The target was CsiR, a DNA-binding transcriptional regulator from Clostridia, and the sequence used may represent a single domain. The site was largely helical, joining a polar, charged stretch near the N-terminus with a later region that mixed hydrophobic and charged side chains.

Target sequence: MAAKESLKQKAYHDIKEKIIRCEYAPGAMLNEEALREELHVSRTPIRDALSRLEQEGLISILPKKGIEVSGLSINDINLIFEVRLLYEPYALLKYGSKIKDEVIYKFFDTFSSPAHTFSEEEYYFLDDAFHVAIVGAIQNPYLLKTYDWIHNQNLRFRVMTGQFVDLRLEMTNKEHLSIVTACLKHDWELAAKEMEMHLMASKSATFDLVLDKKSTKIHHKK

Starting minibinder, 89 residues: MSEAAIYFLLKFVDIFDALTQRPEISDDELDDYEDFLDDMEDRLDELDDQMDETDDDAEYGYASREIDALSMQAIYLRGWIRAWRRKKQ

The two are predicted to dock like this:
């Protein structure tokens, strides 16, 4: 069994990183030739990477027009959080005992530090690793496959809202600490409730940030 | 989570803590982190092969999930190493 081409994997990860970090903004038009030049790869690895990204819903390949980074709308916030509210508290309630203790302890240690010890970008990726570890406890592959679809969109929303506004990071960190503290006590009902409350607060804050961006262009302060 | 996914997660969090908590990171440490990034990319290639080879939807889904998590970890690490290298120039 032959290994896959490392150039395809490199191109895929490099482009995906820039989409997720919103370096390639939602709705932006990209050019295949410019991508090949920027990434120092040939046509075949780039086209394979772009095909995979299109299958994941991160881009649309538009004949003769270029490559469009998938857009995001305010309504997507509601749709994404509906899925998260169904899955993430449920993961803790039903599968929380399947989370390895060392994972819970590691996140407890990390969230015991104030959020400002991290940059906004660093914290949002740590936040993602935490929520993914929680959902990863689910042992039903049908549920996991459904969650994967919205995960990429959720990442972009967190980057978009967090990169421009740092008003909630300490509150988010305290909410995470509350969740892992309940997990350490093996109180899965409390952990699920804390997660639900966290997700509802995050949804509300996401809407507030989007509405603020429509009405302000001033740099944010901590 | 698979045993491999847990290993990479725990190591990623350790590196994350070092890069964010310490005022200086040595070139030897950055080299070690690049070696870990290579290990992550090797695992990603292995998981891609597993996805291409399996007929089992559950195996495909577990590999795909591990890919998604590991890809994000690699994206962070690559960006942080790049930023530290620039800072030290």
């Amino acid at each position: 069994m032959a290994a896959k081409e490392s150039l395809k994997q490199k191109a895929y990860h490099d482009i995906k990183e820039k989409i997720i970090r919103c370096e390639y903004a939602p709705g932006a038009m990209l050019n295949e030739e410019a991508l090949r030049e920027e990434l120092h790869v040939s046509r075949t690895p780039i086209r394979d990477a772009l095909s995979r990204l299109e299958q994941e819903g991160l881009i649309s390949i538009l004949p003769k027009k270029g490559i469009e980074v998938s857009g995001l709308s305010i309504n997507d916030i509601n749709l994404i959080f509906e899925v998260r509210l169904l899955y993430e508290p449920y993961a803790l309630l039903k599968y929380g005992s399947k989370i390895k203790d060392e994972v819970i302890y590691k996140f407890f240690d990390t969230f015991s530090s104030p959020a400002h010890t991290f940059s906004e970008e660093e914290y949002y990726f740590l936040d993602d690793a935490f929520h993914v570890a929680i959902v990863g406890a689910i042992q039903n592959p049908y549920l996991l496959k459904t969650y994967d679809w919205i995960h990429n969109q959720n990442l972009r929303f967190r980057v978009m809202t967090g990169q421009f506004v740092d008003l909630r990071l300490e509150m988010t960190n305290k909410e995470h600490l509350s969740i892992v503290t309940a997990c350490l006590k093996h109180d899965w009902e409390l952990a699920a409730k804390e997660m639900e409350m966290h997700l509802m607060a995050s949804k509300s804050a996401t809407f507030d940030l989007v509405l603020d961006k429509k009405s302000t262009k001033i740099h944010h302060k901590k | 989570m698979s045993e491999a996914a847990i290993y990479f997660l725990l190591k990623f969090v350790d590196i994350f803590d070092a890069l964010t908590q310490r005022p200086e990171i040595s070139d030897d440490e950055l080299d070690d982190y690049e070696d870990f990034l290579d290990d992550m990319e090797d695992r990603l290639d292995e998981l891609d092969d597993q996805m291409d080879e399996t007929d089992d939807d559950a195996e495909y889904g577990y590999a795909s999930r591990e890919i998604d998590a590991l890809s994000m970890q690699a994206i962070y690490l690559r960006g942080w190493i790049r930023a530290w290298r620039r800072k030290k120039q």

All structures and binding outcomes reported here were computed, and none was measured. Each candidate carried one replacement and was compared with the template, meaning the best design up to that point. The starting minibinder, which served as the first template, could not be placed on the target with confidence.

## Candidate 1: Y76L

Y76L exchanged a tyrosine in binder helix 3 for leucine. Without a reliable pose, the tyrosine had no assignable partners. Introduced into the binder, Y76L compromised the predicted affinity. The placement remained uncertain, so contacts could not explain the loss, and Y76 stayed in the template.

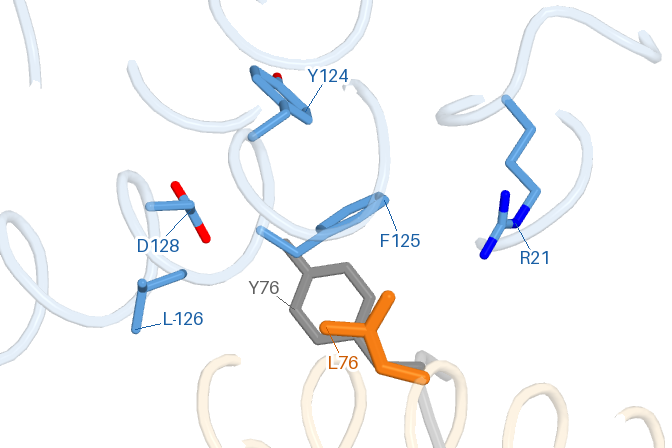
Y76L is shown with the old side chain in gray, the new one in orange, and target R21, Y124, F125, L126 and D128 in blue. Throughout, dashed lines are the polar contacts of just the one model drawn; the text follows the consensus of the predictions, so the two can differ.

## Candidate 2: F12Y

F12Y added a hydroxyl to a ring in binder helix 1 whose contacts were likewise unknown. Judged against the template, the effect on computed binding was a reduction. Burying a hydroxyl can be costly, but no dependable pose emerged to support that explanation. The replacement was dropped.

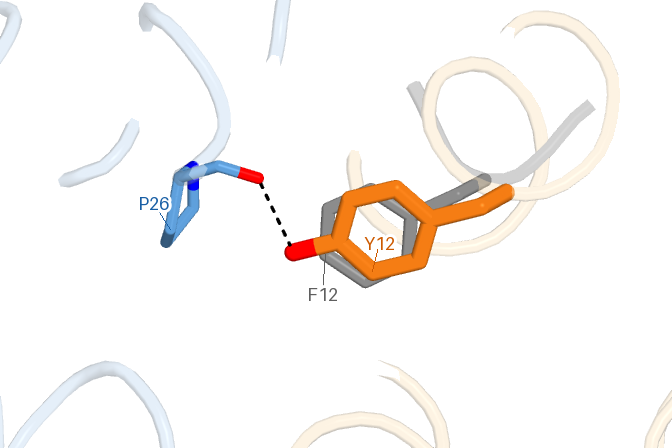
F12Y is shown near target P26, with the old binder laid onto the new pose.

## Candidate 3: L9F

L9F put an aromatic ring in place of a helix 1 leucine with no established target partners. The modelled result was a probable impairment of binding. The complex was still too uncertain to reveal a cause, and the binder kept L9.

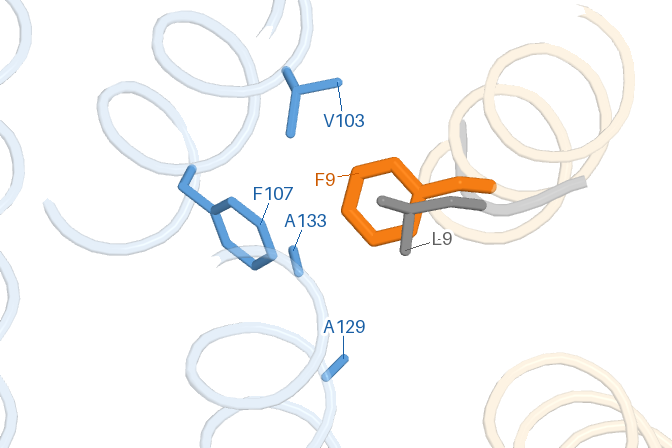
L9F is shown with target V103, F107, A129 and A133.

## Candidate 4: L10R

L10R replaced the next leucine of helix 1, also without defined contacts, with a positively charged residue. The predicted interface was likely worse than that of the template. Lost hydrophobic surface may have mattered, although this candidate had no trustworthy pose either. It was set aside.

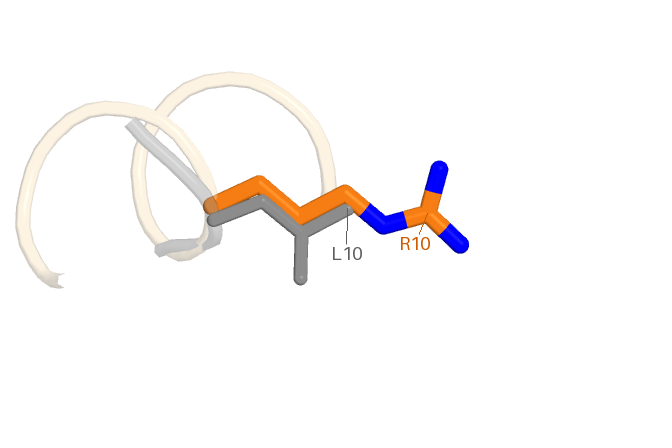
L10R is shown with the old binder laid onto the new pose and no target residue close enough to draw.

## Candidate 5: D52E

D52E lengthened an acidic side chain in binder helix 2 by one methylene. The aspartate's partners were unresolved. The computed verdict on binding was neutral. The charge was preserved, the binding mode remained unclear, and the template was unchanged.

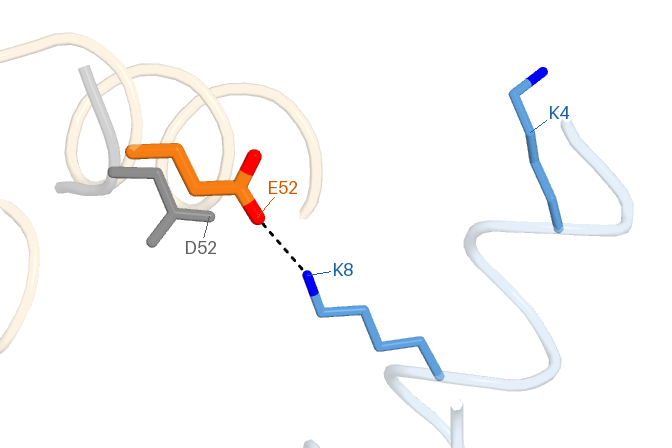
D52E is shown with target K4 and K8.

## Candidate 6: R65F

R65F exchanged an arginine in helix 3, with no assignable contacts, for phenylalanine. When it was put into the binder, predicted affinity for the target rose sharply.

The binder now adopted a confident pose, with F65 resting against target V132, V135, G136, L144 and D148. The valines and leucine offered a nonpolar surface, and glycine, lacking a side chain, can let a ring approach closely. This patch probably suited phenylalanine far better than a flexible, charged arginine, which is costly to remove from water. The R65F design became the template.

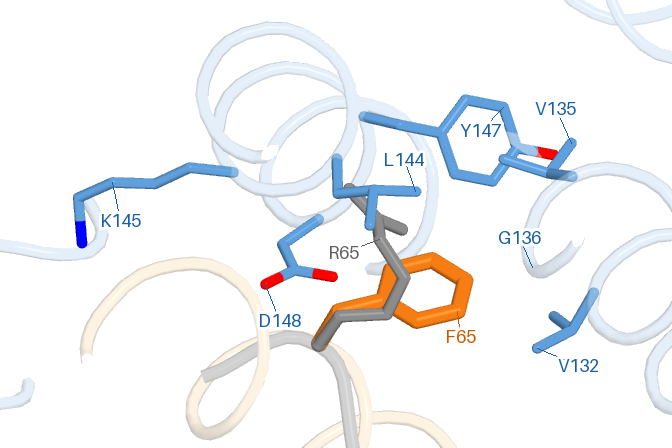
R65F is shown with target V132, V135, G136, L144, K145, Y147 and D148.

## Candidate 7: S64N

S64N enlarged a helix 3 serine that was hydrogen-bonded to target D148. With this replacement, modelled affinity was conserved. Asparagine kept the bond, suggesting that either small donor could serve. Elsewhere, binder I6 and Q21 gained contact with target V103 and F118, respectively, while binder D68 lost its hydrogen bond to target H151. The template retained S64.

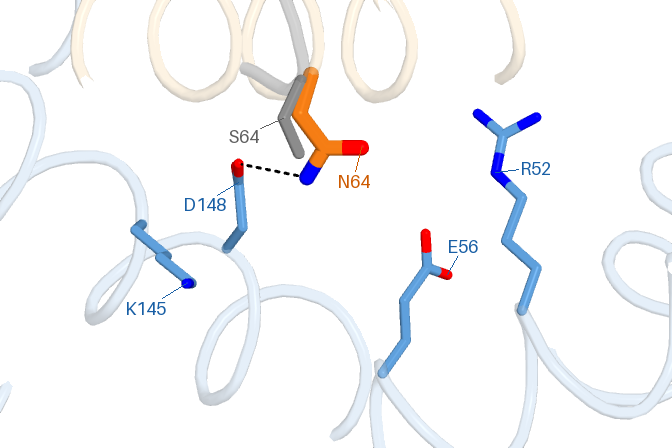
S64N is shown with target R52, E56, K145 and D148.

## Candidate 8: D48Y

D48Y replaced a helix 2 aspartate that touched target Q9, hydrogen-bonded to target H13 and formed a salt bridge with target R52. Relative to the template, the predicted effect on binding was neutral.

Tyrosine lay against target Q9 and R52 without those polar bonds. Salt bridges from binder D52 to target K8 and from binder R78 to target E17 also disappeared. Ring packing may have offset these losses, but the replacement was not adopted.

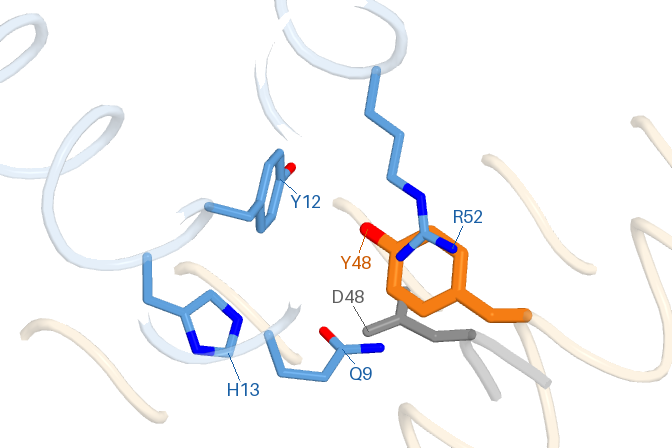
D48Y is shown with target Q9, Y12, H13 and R52.

## Candidate 9: D49H

D49H altered the neighboring helix 2 aspartate, which made a hydrogen bond to target Q9. The computed result was probably no net change. Histidine found no lasting partner on the target, implying that the original bond contributed little. The binder kept D49.

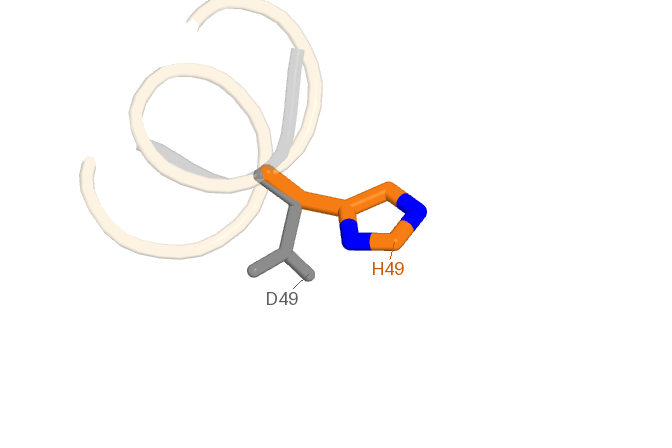
D49H is shown with the old binder laid onto the new pose and no target residue within drawing range.

## Candidate 10: L10M

L10M substituted methionine for the helix 1 leucine that, in the current template, lay against target E102, V103 and K106. The modelled interface was likely equal to that of the template.

Methionine reached the same three residues, although binder E3 lost a salt bridge to target K100 and binder L9 lost contact with target V103. Together with the earlier L10R result, this suggested a preference for a nonpolar side chain, with some freedom of shape. L10 was retained.

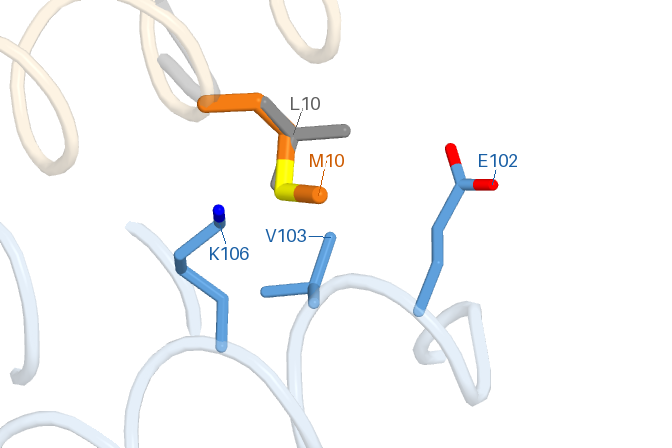
L10M is shown with target E102, V103 and K106.

## Candidate 11: R78K

R78K placed lysine at a helix 3 position where arginine formed a salt bridge with target E17. The predicted binding verdict was neutral.

Lysine made no persistent target contact. Binder Q21 gained hydrogen bonds to target T117 and packing against target F118, while binder E3, T20 and D68 each lost an interaction. The bridge was apparently either dispensable or compensated for, and the template stayed as it was.

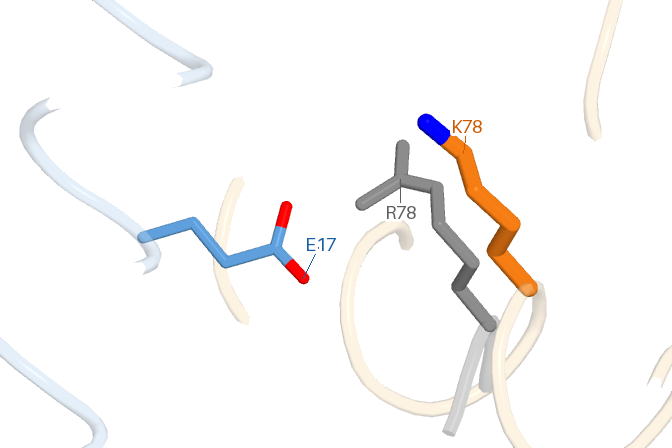
R78K is shown with target E17.

## Candidate 12: I67F

I67F replaced a helix 3 isoleucine that only grazed target H13 and R52. With phenylalanine in the binder, computed affinity for the target rose.

The ring packed against target Q9, Y12 and R52. Its longer reach probably filled space that isoleucine had left open, and aromatic rings pair well with both tyrosine and arginine. Binder Q21 gained contact with target F118, and binder D48 a salt bridge to target K8. The improvement came despite lost salt bridges at binder E3 and R78 and a close approach of two acids, binder D68 and target E56. The template became R65F+I67F.

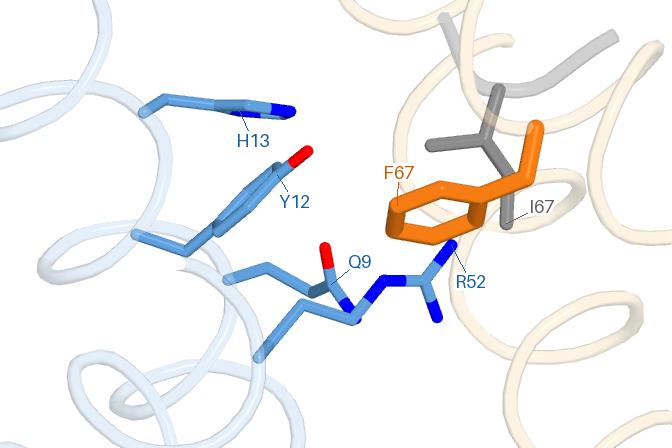
I67F is shown with target Q9, Y12, H13 and R52.

## Candidate 13: T20H

T20H exchanged a helix 1 threonine that contacted target F118 and E122. Once introduced, it left the expected affinity about the same. Histidine kept both contacts and added a hydrogen bond to target E122. Binder R82 also gained a salt bridge to target E17, while binder M51 lost contact with target R52. The new polar bonds may have done little more than replace bonds to water. T20 was kept.

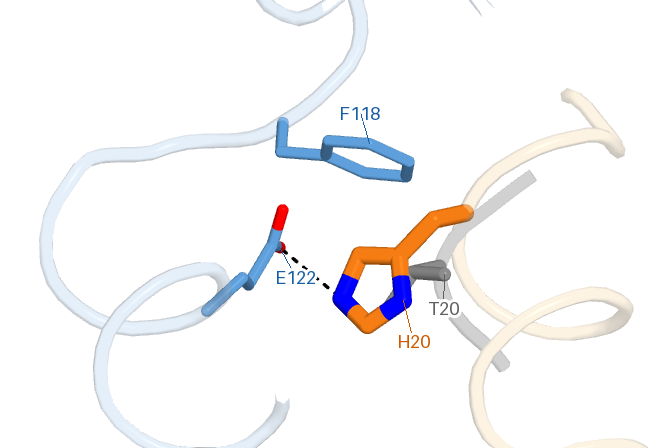
T20H is shown with target F118 and E122.

## Candidate 14: D52Q

D52Q removed the charge from a helix 2 residue in marginal contact with target K8. Its modelled effect on binding, judged against the template, was neutral. Glutamine did not engage the target consistently, and binder M51 lost its packing against target R52. As with D52E, the position appeared to matter little, and the replacement was not carried forward.

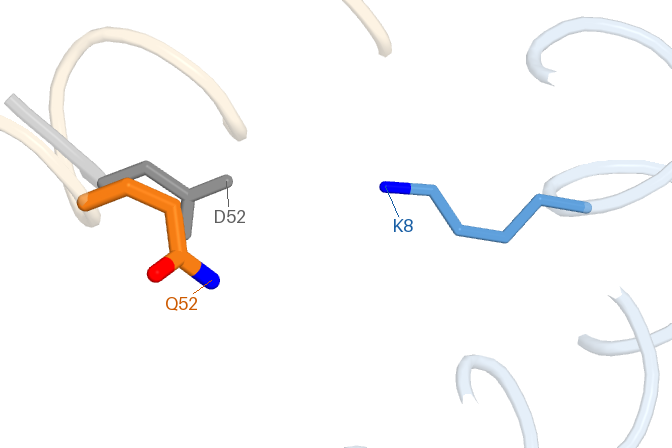
D52Q is shown with target K8.

## Candidate 15: Y76A

Y76A reduced a helix 3 side chain to a methyl group. The tyrosine had packed against target F125 and D128 and hydrogen-bonded to the latter. The prediction was a probable improvement in binding.

Alanine touched only target F125. In helix 1, however, binder V13 gained contact with target L126, and binder F16 and D17 with target T110. Binder Y62, I75 and W80 lost contacts with target Q139, H13 and F125, respectively. Removing the ring may have let helix 1 settle closer to the target. Size alone was not a full explanation, since leucine had fared worse than tyrosine in the starting design. The template became R65F+I67F+Y76A.

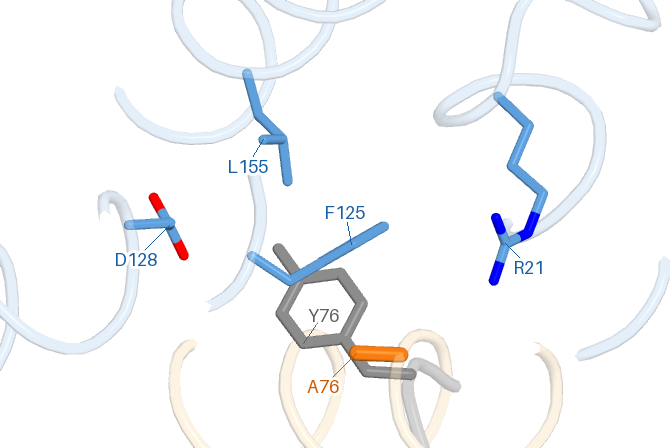
Y76A is shown with target R21, F125, D128 and L155.

## Candidate 16: A76L

A76L placed leucine at the same position, where alanine contacted target F125. The computed interface was likely worse than that of the template.

Leucine still touched target F125, but binder V13 and F16 lost their contacts with target L126 and T110, and binder Q21 lost a hydrogen bond to target S113. Leucine plausibly hindered the seating of helix 1 while lacking the flat ring and hydrogen bond that partly repaid tyrosine's bulk. That reading also fitted Y76L. A76 was retained.

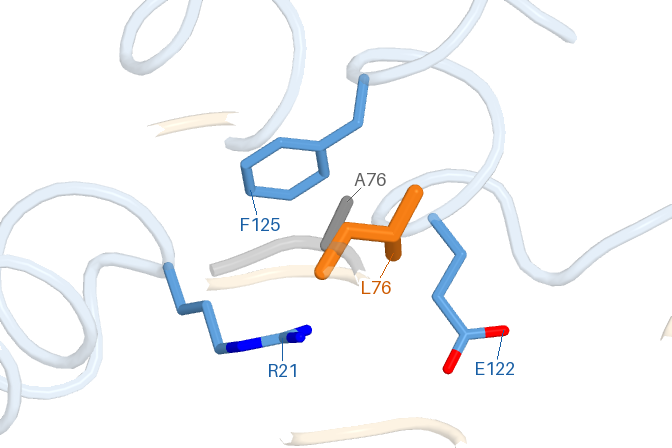
A76L is shown with target R21, E122 and F125.

## Final design and target preferences

The best design was R65F+I67F+Y76A, which had a confidently modelled interface and was predicted to bind far better than the starting minibinder.

Final sequence: MSEAAIYFLLKFVDIFDALTQRPEISDDELDDYEDFLDDMEDRLDELDDQMDETDDDAEYGYASFEFDALSMQAIALRGWIRAWRRKKQ

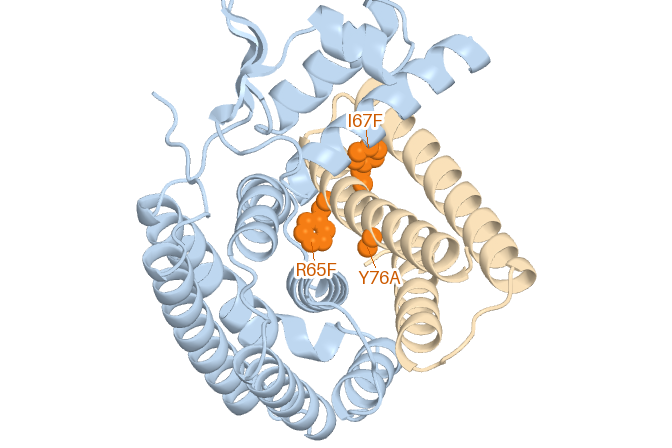
The whole final complex is shown with the target in pale blue, the binder in pale orange and the side chains that differ from the start as orange spheres.

The predictions favored two aromatic anchors on binder helix 3. Phenylalanine at position 65, on the patch formed by target V132, V135, G136 and L144, gave the largest gain, and phenylalanine at 67 added packing against target Y12 and R52. Alanine was preferred at 76, apparently because it made room for helix 1. On that helix, binder L9, L10, F12, V13 and F16 formed a nonpolar face against target residues including V103, F107, L126 and A129.

Charged binder residues completed the modelled interface, with D14 pairing with target K106, D48 with target K8 and R52, D68 with target K16, and R78 and R82 with target E17. The replacements tried at polar binder positions 20, 48, 49, 52, 64 and 78 made little predicted difference. The predictions argued against leucine at 76 and, on the weaker evidence of designs without a reliable pose, against phenylalanine at 9, arginine at 10 and tyrosine at 12. Overall, they favored well-fitted nonpolar packing over additional polar bonds.